# Recognition of an HTH cro/C1-type domain by a minibinder

The target was an HTH cro/C1-type domain-containing protein: MQREVGYEWRLREVMAAHGMYQTSDLVAPLAERGINLSVSQVHRLVSGKPERLSLPVLAAVCDIFACTPADLITTSAEDKTVRRTGTDTGAINLNAKRPTRARLRPDS

The starting design was an 84-residue minibinder: SNSNANEENNDEIPVRFSSEEEVEEFFESGFEEYVVYYMKKGKLSRKELKRKVLKDVSKDFPKEKRLYPKEFEKALERVMKRLQ

Backbone model:
């Protein structure tokens, strides 16, 4: 069974909710918290979708906006429907009780 | 110490793009921030402003520009069009 995982980076939305509309608006607040990123790195943080982020940066952003990591990062995961070794039913419906949007059908 | 603040390759914030629109927005936002900065500093002709922001964004995001040159040009033209 293979898992597909993804994430959304919501920093722009959180910034907008706090009246911050430019990426450079984060430079000074981050510096106040010991995070000295260049303007270009702050721009990557906000306007890009980071693949890696240090925990100190994450913590600083959370303090700036009085939020939690869950407010900045939404994750998702789902099972890929693959055959198990051996032969059995094709799709898995035991992926818990009634997977959403899979092509599950009620047992009739 | 701080000597590598701007040129540091610090790939601790590597980024990804899911579409050409995301790349265009990335560059557009970068150009707009420099436009705001220079407009606050003084009055520049439209031509001088374009030259300055082009240079600054090229220096800040050379890898992204190299990978997405069409989106870079499109973003610059969009920003400049809004300024008249």
């Amino acid at each position: 069974m293979q898992r597909e995982v993804g994430y959304e980076w919501r920093l722009r939305e959180v910034m907008a909710a706090h009246g911050m509309y430019q990426t450079s608006d984060l430079v000074a607040p981050l510096a106040e918290r010991g995070i000295n990123l260049s303007v270009s790195q702050v721009h990557r943080l906000v306007s890009g979708k980071p693949e890696r982020l240090s925990l100190p940066v994450l913590a600083a952003v959370c303090d700036i906006f009085a939020c939690t990591p869950a407010d900045l990062i939404t994750t998702s995961a789902e099972d890929k429907t693959v055959r198990r070794t051996g032969t059995d039913t094709g799709a898995i419906n035991l992926n818990a009780k009634r997977p959403t949007r899979a092509r599950l059908r009620p047992d009739s | 110490s701080n000597s590598n603040a701007n040129e540091e390759n610090n790939d601790e914030i590597p980024v990804r793009f899911s579409s050409e629109e995301e790349v265009e927005e990335f560059f557009e936002s970068g150009f707009e921030e420099y436009v705001v900065y220079y407009m606050k500093k003084g009055k520049l002709s439209r031509k001088e402003l374009k030259r300055k922001v082009l240079k600054d964004v090229s220096k800040d995001f050379p890898k992204e520009k190299r990978l997405y040159p069409k989106e870079f040009e499109k973003a610059l033209e969009r920003v400049m069009k809004r300024l008249q």

All structures and outcomes here were computed, so each verdict reflects a prediction and not an assay.

The starting binder laid a short strand alongside the target's, with P14 and R16 making backbone hydrogen bonds to target E51 and K49. Binder I13 and V15 packed against the neighbouring surface. Binder F26, D60 and F61 gathered around the target helix carrying S40, H43 and R44, and binder E64 formed a salt bridge with that arginine. Binder E33 reached target Q22, T23 and S24. This design was the first lead, and each variant was made from, and compared with, the current lead.

1. The first variant was P14W+G30N+E33N. P14 had paired with target E51 and rested on R52, G30 had grazed target H43, and E33 had hydrogen-bonded to target T23 and S24. The binder with these mutations was predicted to be far weaker. It could not be placed reliably on the target, so no contacts explained the loss, and no single mutation could be blamed.

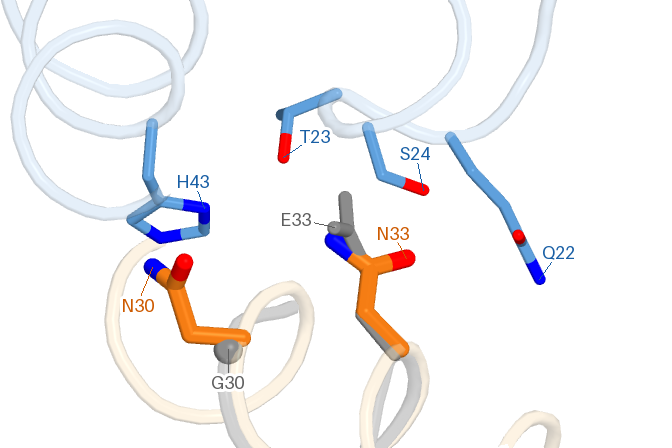
E33N and G30N near target Q22, T23, S24 and H43, with the variant laid onto the earlier pose (old side chains gray, new ones orange, target residues blue). The close-ups each come from a single predicted structure, whose polar contacts are dashed; some don't hold up in repeat predictions, and the text doesn't count them.

2. In E12I+F26Y+D60Q, E12 had lacked a steady contact, F26 had lain against target H43, R44, S47 and G48, and D60 had touched target S40 and R44. With these mutations, the target was expected to be held far more weakly. No dependable pose emerged. An added hydroxyl at 26 or a longer, neutral side chain at 60 may have disturbed the fit around the target helix.

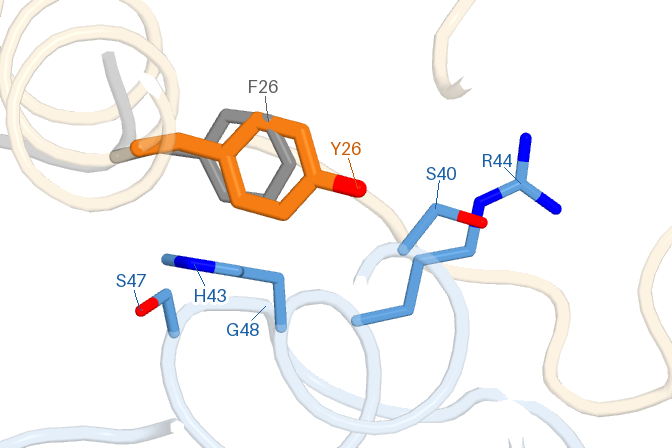
F26Y with target S40, H43, R44, S47 and G48.

3. P14R alone replaced the proline that paired with target E51 and packed on R52. It left the binder no more or less sticky in the model, and was not kept. The arginine packed on both target residues and extended the backbone pairing to R52. Unlike proline, it has a backbone NH to donate, but its positive charge near target R52 may have offset any benefit.

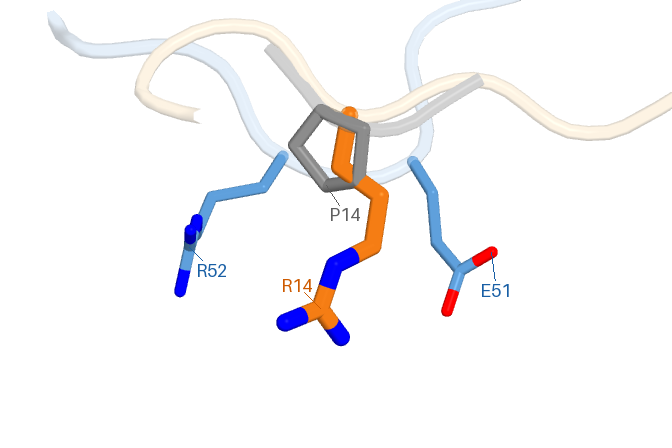
P14R beside target E51 and R52.

4. P14R+S29E+F61Y combined that mutation with two others. S29 had only brushed target T23, H43 and S47, while F61 had packed on target S40, H43 and R44. Predicted binding went up, and this variant became the current lead. E29 formed a salt bridge with target R12, hydrogen-bonded to S47 and packed on H43. Y61 kept the ring's packing and added a hydrogen bond to target H43, while binder E33 lost much of its contact. Since P14R alone had been neutral, the gain probably involved the new polar contacts at 29, 61 or both.

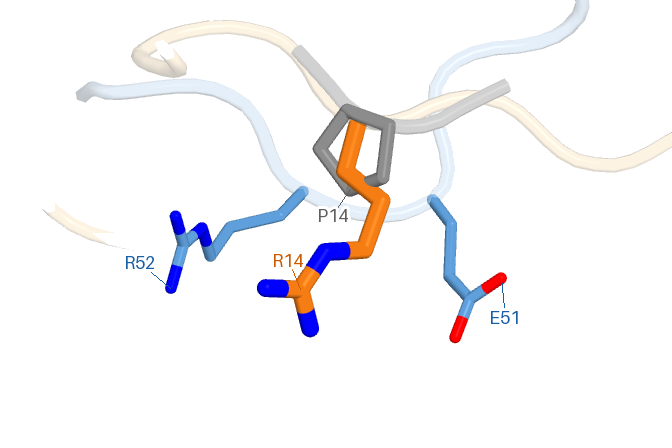
P14R, one of this variant's mutations, with target E51 and R52.

5. D60N+E64L removed two acids that engaged target R44, D60 through a backbone hydrogen bond and E64 through a salt bridge. The resulting binder was predicted to be weaker. N60 kept only its packing on target S40, L64 made no steady contact, and binder Y61 also came away from R44. The target arginine probably favored negative charge nearby, and contacts gained by binder E33 and Y34 did not compensate.

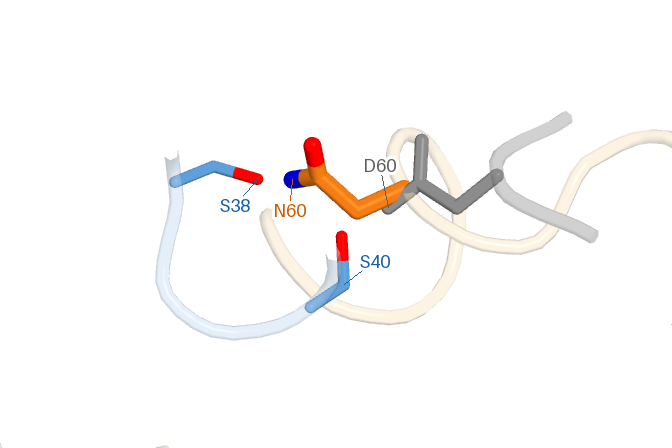
D60N near target S38 and S40.

6. F26G+Y61R+E64D altered the two rings that packed on target H43 and R44, along with the glutamate paired with R44. The modelled hold on the target was far weaker, with no trustworthy pose. Glycine removed a packing surface, arginine introduced positive charge near target R44, and aspartate shortened the acid's reach. Any of these could have contributed.

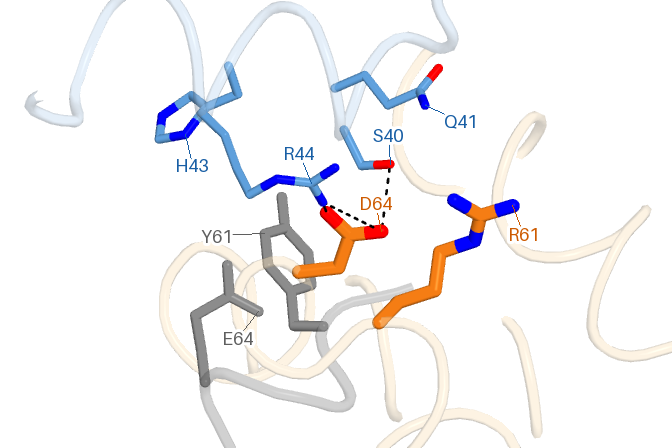
Y61R and E64D with target S40, Q41, H43 and R44.

7. In E7P+G30S, E7 had no regular partner and G30 had scarcely met target H43. The pair rendered the binder less sticky in the prediction. P7 stayed clear of the target and S30 packed on H43, but the hydrogen bonds from binder R16 to target K49 and from binder Y61 to target H43 disappeared. The serine may have nudged the binder out of position, although an effect of the proline could not be excluded.

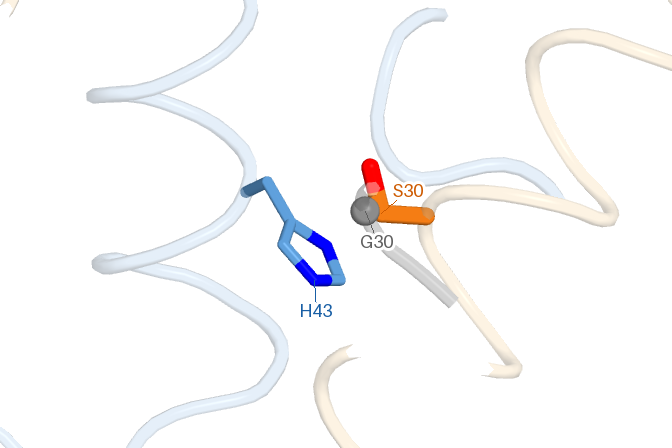
G30S next to target H43.

8. S18D changed a loop serine just beyond the binder's strand that had made no lasting contact. Computed binding rose, and the variant became the current lead. D18 formed a salt bridge with target K49. As the only mutation, it could be credited with the gain, probably because it supplied a countercharge to a lysine that also lay close to the binder's positive R16.

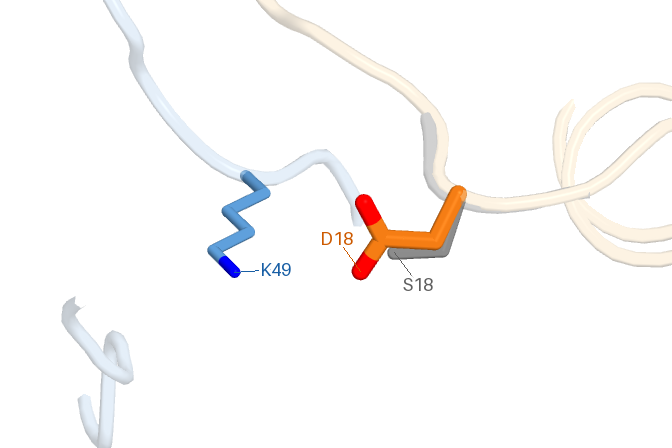
S18D with target K49.

9. E33Y+K63R changed two helical residues, neither in steady contact with the target in the current lead. This binder was predicted to be far stronger and took over as the current lead. Y33 packed on target V39, while R63 only grazed target E51. Covering a hydrophobic valine with an aromatic ring was the likelier explanation, though the mutations were never separated. The gain came despite the loss of binder Y61's hydrogen bond to target H43.

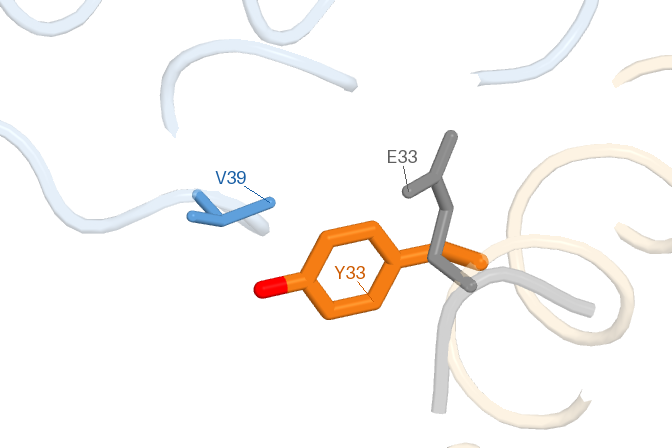
E33Y with target V39.

10. E29D+E64L altered the glutamates that formed salt bridges with target R12 and R44, respectively. With both mutations, the target was expected to be held more weakly. D29 preserved the bridge and the hydrogen bond to target S47, but no longer packed on H43. L64 made no steady contact, and binder D60 lost its hydrogen bond to target R44. Together with variant 5, this suggested that the salt bridge from position 64 mattered.

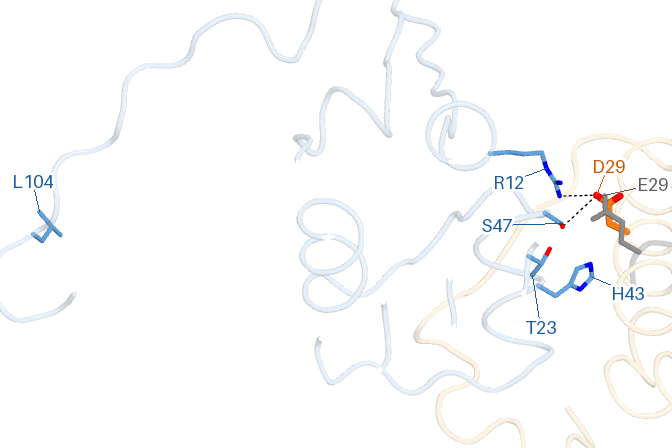
E29D with target R12, T23, H43, S47 and L104.

11. N9E+E12L+Y68F changed three loop residues, of which only E12 had met the target, lightly, at R52, L53 and S54. The modelled binder was about as sticky as before, and the current lead stood. L12 made a backbone hydrogen bond with target S54, E9 brushed target Q41, and F68 remained unengaged. Small gains and losses elsewhere may have cancelled out.

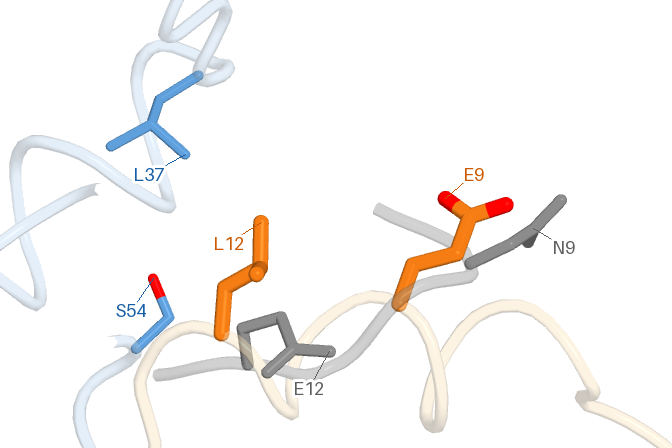
E12L and N9E with target L37 and S54.

12. In R14K+E29D+E32S, R14 had lain along target E51 and R52, E29 had engaged target R12, H43 and S47, and E32 had had no steady partner. Predicted binding went down. K14 kept the backbone pairing but stopped packing on target E51. D29 instead met R103 and P106 in the target's tail, and S32 brushed P106. These contacts may have been a poor exchange for those of E29, although aspartate had reached target R12 in variant 10, so length alone did not explain the switch.

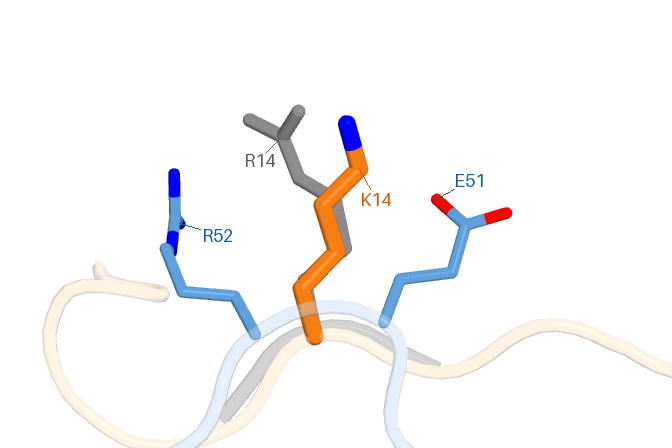
R14K beside target E51 and R52.

13. R14W+Y61W+E64Y placed large aromatics at the strand position facing target E51 and R52 and at two positions touching target R44. The binder was predicted to be far weaker and had no reliable pose. Crowding and the removal of the acid at 64 were plausible causes. Tryptophan at 14 had also accompanied a large predicted loss in variant 1, but was never tried alone.

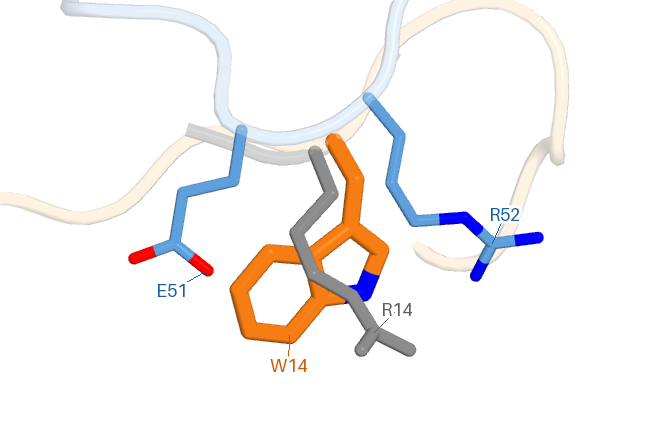
R14W with target E51 and R52.

14. G30A+Y68F changed the glycine skimming target H43 and a tyrosine with no steady contact. The target was expected to be held about equally tightly, and the pair was not adopted. A30 still only skimmed H43, and F68 found no partner. Position 30 apparently had room for a methyl group, whereas serine and asparagine had appeared only in variants with weaker predicted binding.

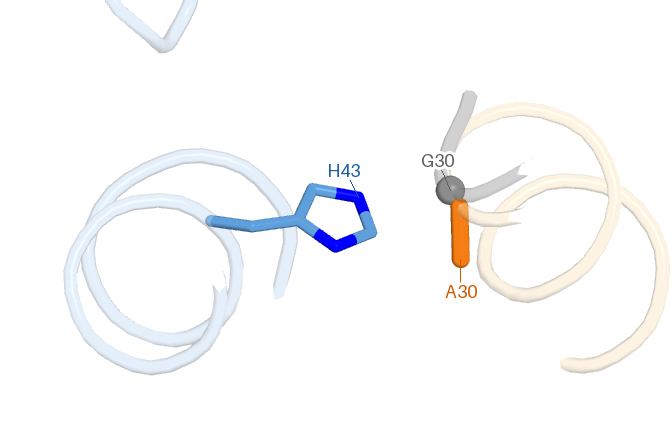
G30A next to target H43.

15. D18Y replaced the aspartate that packed on target K49 and formed a salt bridge with it. This single mutation rendered the binder far less sticky in the model. Y18 still packed on the lysine and hydrogen-bonded to target E8, but the bridge was gone, and binder R16 again lay close to the like charge of K49. As in variant 8, negative charge seemed to be what this site favored, and the ring's bulk may have added to the loss.

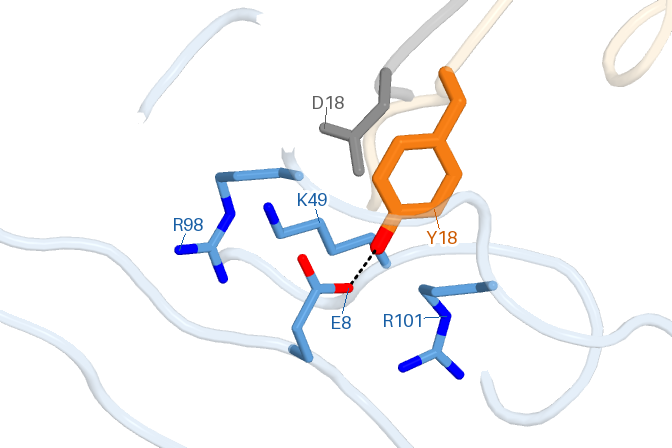
D18Y with target E8, K49, R98 and R101.

16. In E12L+V57A, E12 had lightly touched target R52, L53 and S54, and V57 had made no steady contact. Computed binding stayed about level, leaving the current lead in place. L12 again paired with the backbone of target S54, and A57 remained unengaged. As in variant 11, the added hydrogen bond brought no evident benefit, perhaps because it lay in a flexible loop.

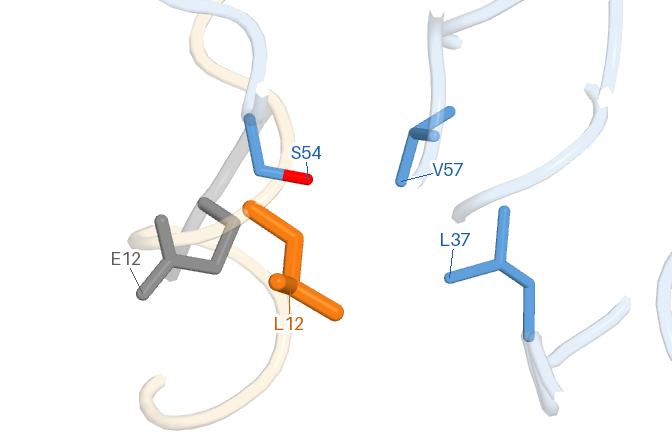
E12L with target L37, S54 and V57.

17. N9E alone altered a loop asparagine with no regular partner on the target. The binder was predicted to be comparable to the current lead, and the mutation was not kept. E9 found no steady partner either, suggesting that added negative charge did little unless it was placed against a basic residue.

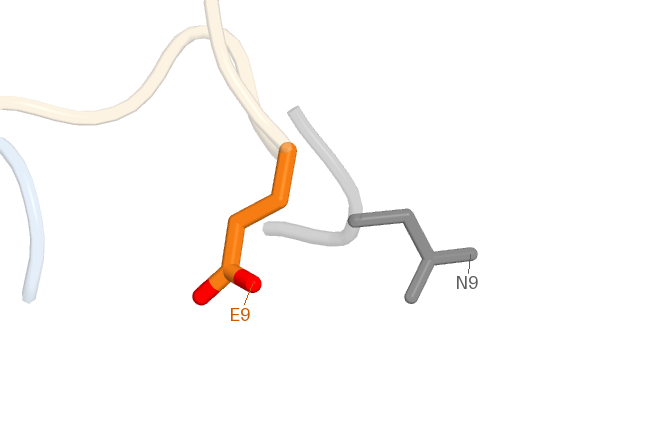
N9E, with the old binder laid onto the new pose and no target residue close enough to be drawn.

The best design overall was variant 9, which carried P14R+S18D+S29E+E33Y+F61Y+K63R. It had a confidently modelled interface and was predicted to bind far better than the starting design.

Its sequence was: SNSNANEENNDEIRVRFDSEEEVEEFFEEGFEYYVVYYMKKGKLSRKELKRKVLKDVSKDYPREKRLYPKEFEKALERVMKRLQ

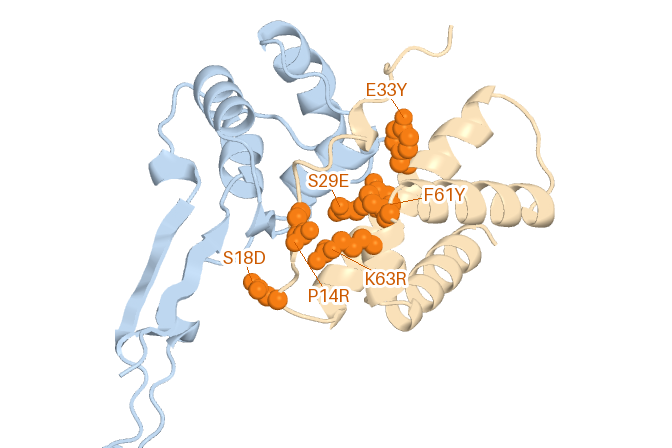
The whole final complex, with the target pale blue, the binder pale orange and the side chains that differ from the start as orange spheres.

The predictions favored a binder whose strand paired with target K49, E51 and R52 through positions 14 and 16, with hydrophobic I13 and V15 packed alongside. Around this, they favored acids facing the target's basic residues: D18 for K49, E29 for R12, and E64 and D60 for R44. The case for D18 was the firmest, because it rested on single mutations. Aromatic F26 and Y61 suited the surface around target H43 and R44, and Y33 appeared to suit target V39.

The predictions argued against removing those acids or replacing F26. On the less certain evidence of combined mutations, they also disfavored shortening E29, tryptophan at 14, tryptophan or arginine at 61, and anything larger than alanine at 30. The mutations tried at binder positions 9, 57 and 68, like leucine at 12, made little predicted difference.